Nanobody design against a Thermoprotei nucleotidyltransferase

The target is a nucleotidyltransferase domain-containing protein from a Thermoprotei archaeon. The site spans two helical stretches and their adjoining loops, and mixes hydrophobic and charged side chains.

Target sequence: MMTEFKYYELNEEEKKYILKKLREILSIEEEIVFAYVHGGFIERSFFRDIDVAVWIKSLEKAFYYTVNYSVKLEIKIGYPVDVHVLNEAPLSFRYHVFTRGKLLFSKDEYLRSLIVNTTIREYLDFKLLEKLVLKESTRVRRS

Starting nanobody: QVQLVESGGGLVQPGRSLRLSCAASGYTLSRFRSAWYRQAPGKQRELVASINVDGRTYYADSVKGRFTISRDNGKNTVYLQMNSLKPEDTAVYYCNVFLDKYWGQGTQVTVSS

Structure prediction before any mutation:
């Protein structure tokens, strides 16, 4: 018994059903261009919440989706749901959502592909630069 | 197999109370969201109240303050306490578990003088 943790456990069929309902609910939102699920819900049999990442048309609505819409989803789904807005999220967050997450739906595949490819390229370039800066710092210190 | 059996409906006068029960078998209610929906003649089915897996509740504006959803995990039963009933509450009430997957057959609530 895992009374020390607030984890939920669902089998694969139950998770697929929830993903189907999330896709249906989220796709109704005209503001949401595409959405992913990421984190423990898709990676393991147990999870603390359902992490949803969305790309929205109007950035001024980011607070609404992060706060109010998260509550609306929790009411409908019955588990805690955390909605994150991708548009201005940190580069590493977007990279991990796109490479480890699961696409729920997309209304504009051209835009999504562009954003995903750009994010991956920028992240890998950042990691290469970070590695080179560390290497240069170590070499100068030894000299 | 999952079975949901509602009980507690009936005919009552305005201002009175009823308590609906939904007993589940073949399924552990505490693992999922439980909800009560209602459908009046000629209207679409609407959410009345829900309780999620961590016990957090939601109520439609039309019933807020008058209805209370609760769950007894030991009895595997979800309840709807309906106070201060109005004629507008007349409907068939359905127990629902796991989003829109499992439904009871419904129990009639009629509020009239």
């Amino acid at each position: 018994m895992m009374t020390e943790f607030k984890y939920y456990e669902l089998n694969e069929e139950e998770k697929k059903y929830i993903l189907k309902k999330l896709r249906e609910i989220l796709s109704i939102e005209e503001e949401i261009v595409f959405a992913y699920v990421h984190g423990g819900f898709i990676e393991r049999s147990f999870f603390r919440d359902i992490d949803v990442a969305v790309w929205i048309k109007s950035l001024e609505k980011a607070f609404y989706y992060t706060v109010n819409y998260s509550v609306k989803l929790e009411i409908k789904i019955g588990y805690p749901v955390d909605v994150h807005v991708l548009n201005e999220a940190p580069l590493s967050f977007r990279y991990h959502v796109f490479t480890r997450g699961k696409l729920l739906f997309s209304k504009d595949e051209y835009l999504r592909s562009l954003i995903v490819n750009t994010t991956i390229r920028e992240y890998l370039d950042f990691k290469l630069l970070e590695k080179l800066v560390l290497k240069e710092s170590t070499r100068v210190r030894r000299s | 197999q999952v079975q949901l059996v509602e009980s507690g409906g009936g005919l009552v006068q305005p201002g009175r109370s009823l308590r609906l029960s939904c007993a589940a078998s073949g399924y552990t209610l505490s693992r999922f969201r439980s909800a009560w929906y209602r459908q009046a003649p000629g209207k679409q089915r609407e959410l009345v109240a829900s309780i999620n897996v961590d016990g957090r509740t939601y109520y439609a504006d039309s019933v807020k303050g008058r209805f209370t959803i609760s769950r007894d995990n030991g009895k595997n039963t979800v309840y709807l306490q309906m106070n201060s009933l109005k004629p507008e509450d007349t409907a068939v009430y359905y127990c629902n578990v796991f989003l829109d997957k499992y439904w009871g057959q419904g129990t009639q609530v009629t509020v009239s003088s």

Numbering is sequential along each chain, rather than by an antibody scheme. On the target, one side of the site runs from K6 to K21 and the other from E74 to P80. All structures and binding effects here are computed, not measured. Each variant is made from and compared with the reference, the best design so far.

The first variant is R31→Y + R33→K + R56→Y. Nanobody R31 and R56 form salt bridges with target E14 and E74, while R33 hydrogen-bonds to the target's I75 backbone. Predicted affinity falls sharply. No reliable pose emerges, and losing the salt bridges on this acidic site is a possible cause.

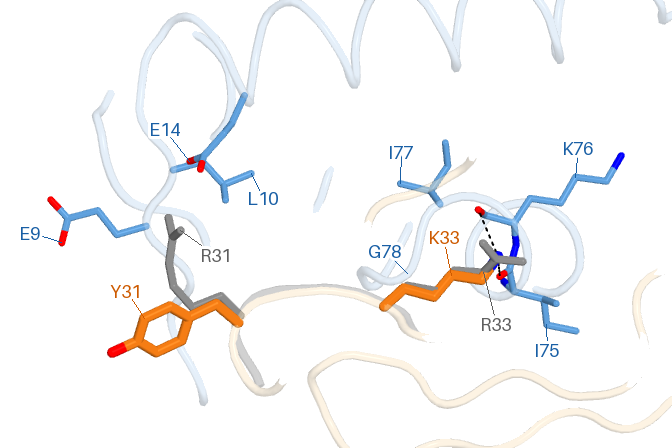
R33→K and R31→Y near target E9, E14 and I75 to G78, with old side chains gray, new ones orange and target residues blue. These views use one predicted model apiece and draw its polar contacts as dashes; the description keeps to bonds found in a majority of the models.

N52→F replaces a CDR2 asparagine that hydrogen-bonds to target E74 and rests against G78. The substitution is predicted to strengthen binding, and it becomes the reference. The ring covers target E74, I75 and G78. That added packing probably outweighs the loss of hydrogen bonds here and between nanobody V53 and target G78. Nanobody D54 also no longer lies close to the like charge of E74.

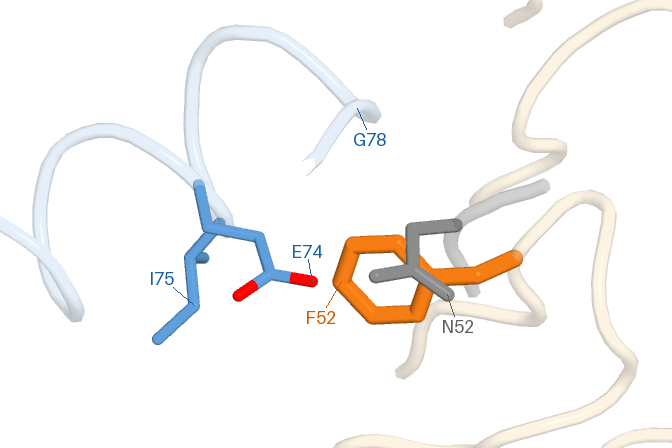
N52→F beside target E74, I75 and G78.

In D54→N + L99→G, the aspartate only grazes target M2 and Y8, whereas the CDR3 leucine packs against Y17, I18, K21 and I77. Predicted affinity is much lower. The complex cannot be modelled with confidence, plausibly because glycine leaves that largely hydrophobic patch uncovered.

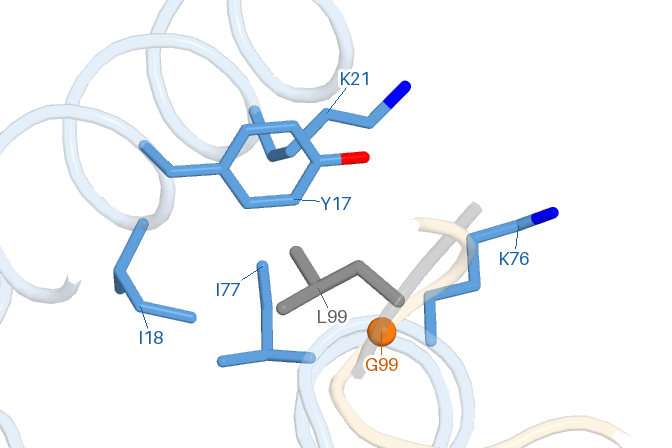
L99→G near target Y17, I18, K21 and I77.

F32→L + F52→Y + D100→Q alters the rings lying on target L10 and E14 and on E74, I75 and G78, along with an aspartate that bonds to Y17 and K21. The combination is predicted to be strongly deleterious. Its pose is uncertain; glutamine cannot keep the salt bridge to K21, but any of the substitutions could be responsible.

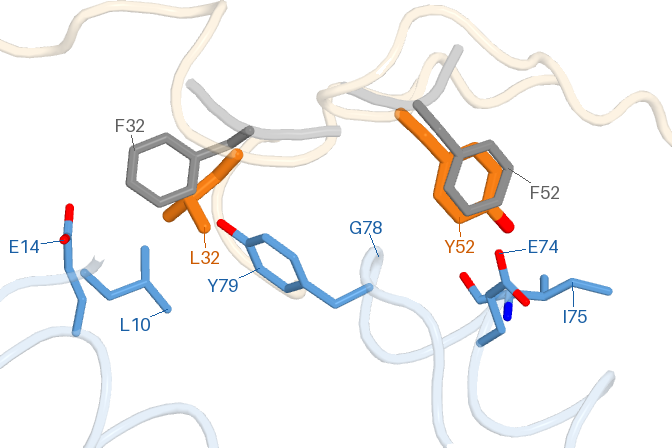
F52→Y and F32→L with target L10, E14, E74 and I75.

R31→I + F32→H changes CDR1, where the arginine pairs with target E14 and the phenylalanine touches L10 and E14. It is predicted to weaken binding greatly. I31 keeps a backbone hydrogen bond to target Y79, and H32 now packs on Y79 too. Neither engages E14, which suggests that this glutamate is an important anchor.

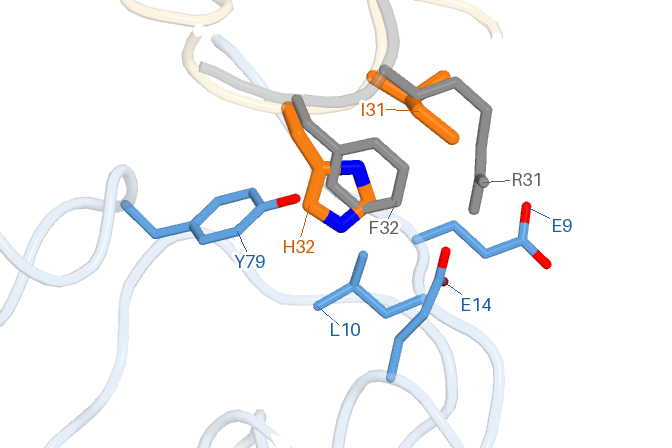
F32→H and R31→I near target L10, E14 and Y79.

Next is R31→Y + F52→Y + G55→Y. R31 pairs with target E14, F52 covers E74, I75 and G78, and G55 only brushes M2. Predicted affinity falls steeply. With no dependable pose, the cause is open: the lost charge, the added hydroxyl or the bulk replacing glycine could each matter.

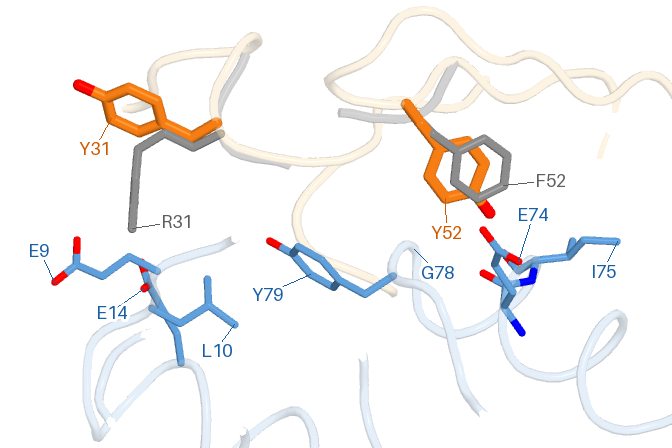
F52→Y and R31→Y laid onto the reference pose, near target E14, E74, I75 and Y79.

R31→S + R56→K + F98→Y replaces the arginines paired with target E14 and E74, and the ring that sits on E14, Y17 and I18. A large drop in affinity is predicted, and the nanobody cannot be placed reliably. The other substitutions are chemically conservative, so losing R31 is again a suspect, though it is never changed alone.

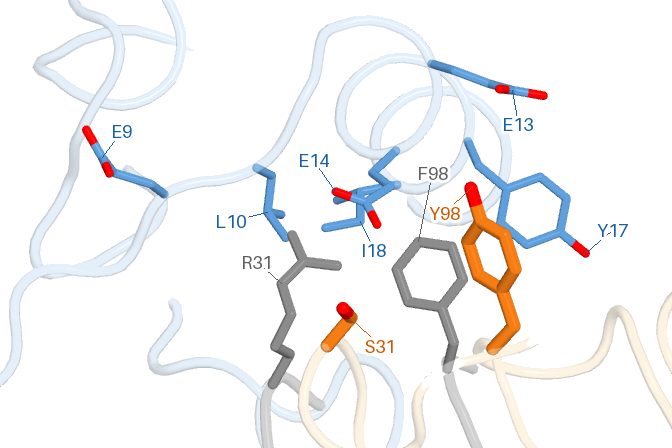
R31→S and F98→Y beside target E14, Y17 and I18.

F98→Q changes only the CDR3 ring on target E14, Y17 and I18. This is predicted to be highly deleterious. No convincing complex forms in the model, probably because a polar amide is a poor replacement for a broad hydrophobic face against this helix.

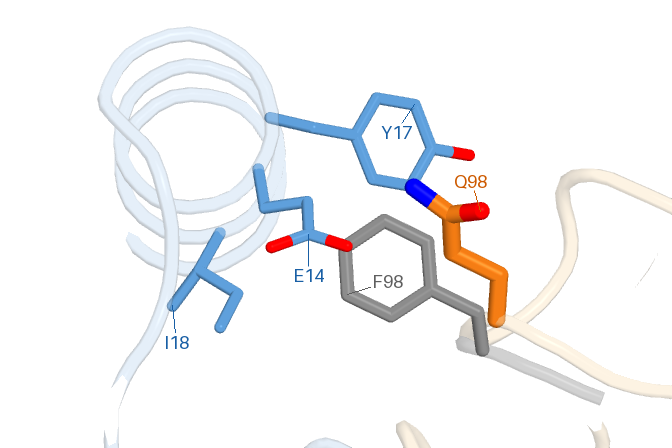
F98→Q against target E14, Y17 and I18.

F32→R + F52→N + R56→P removes the rings on target L10 and E14 and on E74, I75 and G78, plus the salt bridge to E74. Predicted affinity is far lower, with no trustworthy pose. Returning to N52 presumably gives up the earlier gain, and proline may distort CDR2, but the effects cannot be separated.

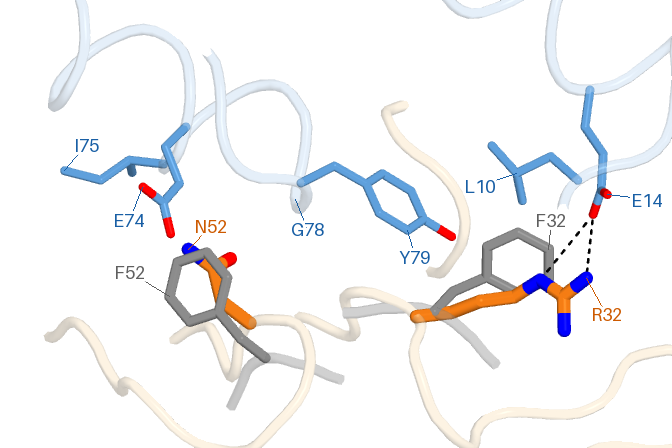
F32→R and F52→N near target L10, E14, E74 and G78.

In F52→T + L99→V + K101→R, F52 starts on target E74, I75 and G78, L99 on Y17, I18, K21 and I77, and K101 on Y17. Predicted affinity rises, and all three substitutions are carried forward. T52 retains E74 and G78, V99 retains K21 and I77, and R101 adds a backbone hydrogen bond to Y17. Nanobody R33 gains packing on target K76 and I77, and V53 regains its backbone bond to G78, although F32 leaves L10. The smaller side chains may let the loops settle closer, but no single substitution can be credited.

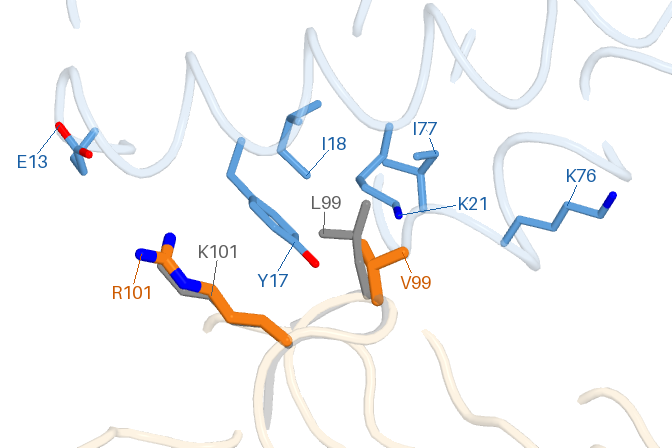
L99→V and K101→R with target E13, Y17, K21 and I77.

R56→I + Y58→S replaces the arginine paired with target E74 and the tyrosine resting on I75. The pair is predicted to be beneficial and becomes the new reference. S58 still touches I75, while I56 makes only glancing contact with E74 and I75. The contacts do not explain the gain, but this salt bridge appears dispensable here.

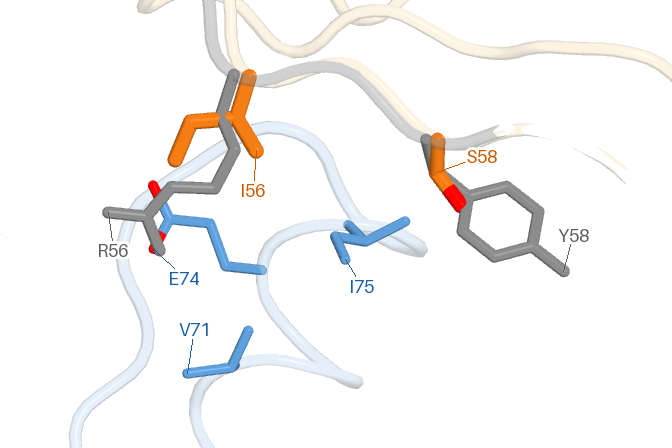
R56→I and Y58→S near target V71, E74 and I75.

V99→F enlarges the side chain that packs on target K21 and I77. It is predicted to weaken binding. The ring also reaches Y17 and I18, and nanobody F32 returns to target L10. However, nanobody R33 loses its packing on K76, D54 its packing on Y8, and R101 its backbone bond to Y17. The extra bulk seems to shift the rest of the interface.

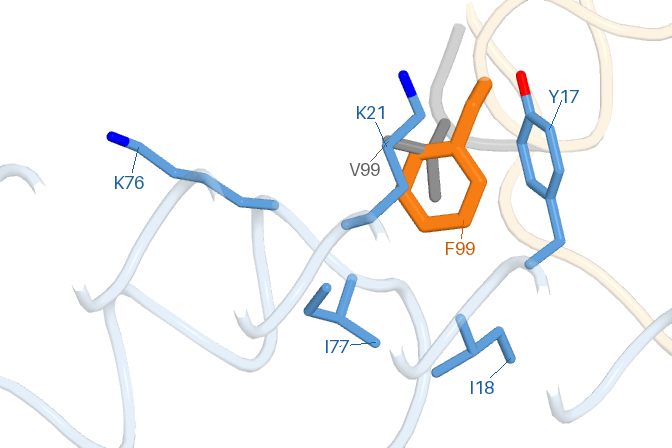
V99→F among target Y17, I18, K21 and I77.

S58→Y + D100→R alters the serine on target I75 and the aspartate that hydrogen-bonds to Y17 and pairs with K21. Predicted affinity falls a long way, and the pose becomes unreliable. Earlier references accommodate Y58, so the likelier cause is a positive charge facing K21.

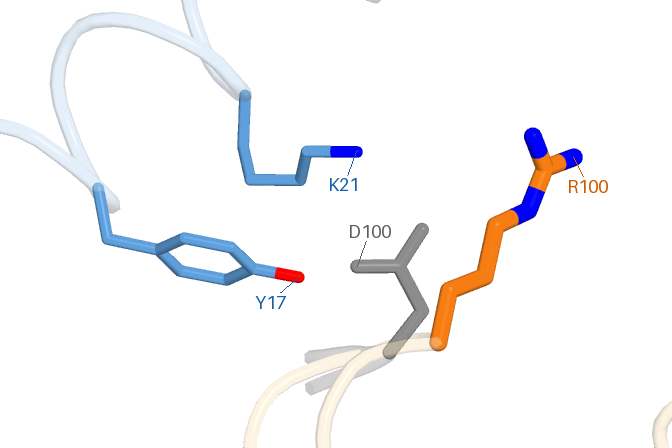
D100→R laid onto the reference pose, beside target Y17 and K21.

The following variant is D54→N + I56→L. In the current reference, D54 pairs with target K6 and hydrogen-bonds to Y8 but lies near the like-charged E74, and I56 skims E74 and I75. The change is predicted to be neutral, so the reference stays. N54 keeps only faint contacts, while L56 packs on E74 and I75. Better packing and less repulsion may offset the lost bonds.

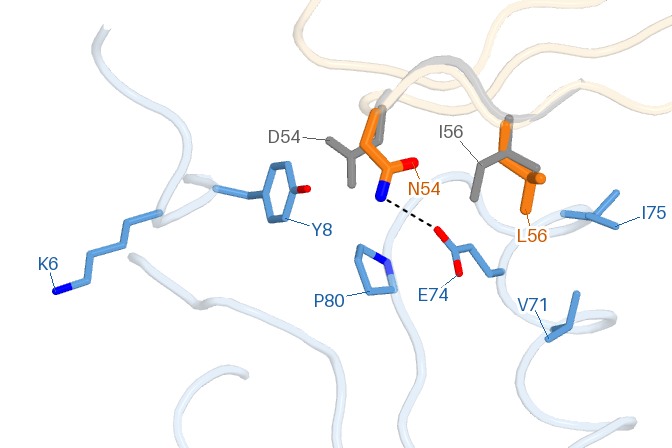
D54→N and I56→L with target K6, Y8, E74 and I75.

F98→L puts an aliphatic side chain in place of the ring on target E14, Y17 and I18. Predicted affinity is lower. Leucine keeps Y17 and I18 but misses E14; elsewhere, nanobody V99 gains a backbone bond to target Y17 and S58 leaves I75. The penalty is milder than with glutamine on an earlier reference, suggesting that hydrophobicity does part of the job and the ring's breadth adds to it.

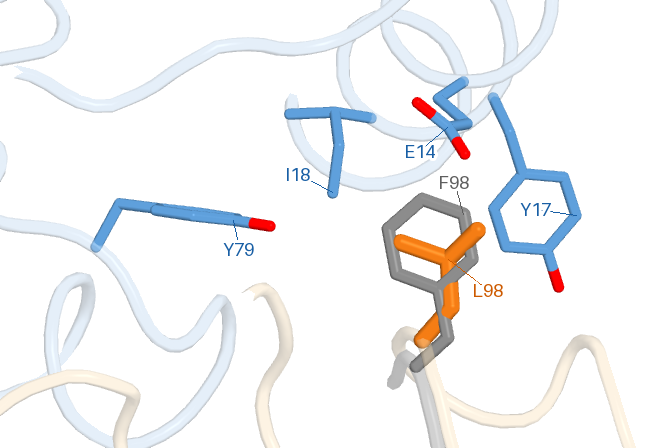
F98→L beside target E14, Y17 and I18.

The best design is the start with N52→T + R56→I + Y58→S + L99→V + K101→R. Its predicted affinity is much higher than the start's, and its interface is modelled confidently, with R101 also forming a salt bridge to target E13.

Final nanobody: QVQLVESGGGLVQPGRSLRLSCAASGYTLSRFRSAWYRQAPGKQRELVASITVDGITSYADSVKGRFTISRDNGKNTVYLQMNSLKPEDTAVYYCNVFVDRYWGQGTQVTVSS

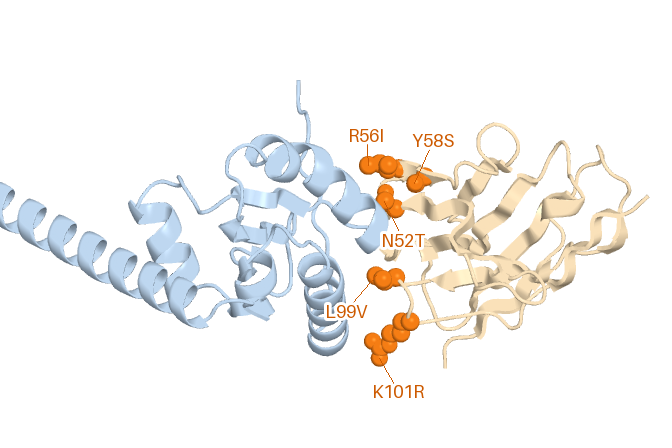
The final complex, with the target pale blue, the nanobody pale orange and side chains that differ from the start as orange spheres.

The predictions favor a hydrophobic CDR3 core on target Y17, I18 and I77, with phenylalanine at nanobody position 98 and a compact aliphatic residue such as valine at 99. Around it they favor complementary charges: R31 for target E14, D100 for K21 and R101 for E13. Nanobody F32 on target E14 and R33 along I75 to G78 also look worth keeping. The evidence for these surrounding positions comes only from combined substitutions.

CDR2 appears more tolerant, accepting phenylalanine or threonine at 52, isoleucine or leucine at 56 and serine at 58, while V53 bonds to the target's G78 backbone. The predictions disfavor a polar or smaller residue at 98, a bulky ring or probably glycine at 99, and combinations that remove the charge partners of target E14 or K21.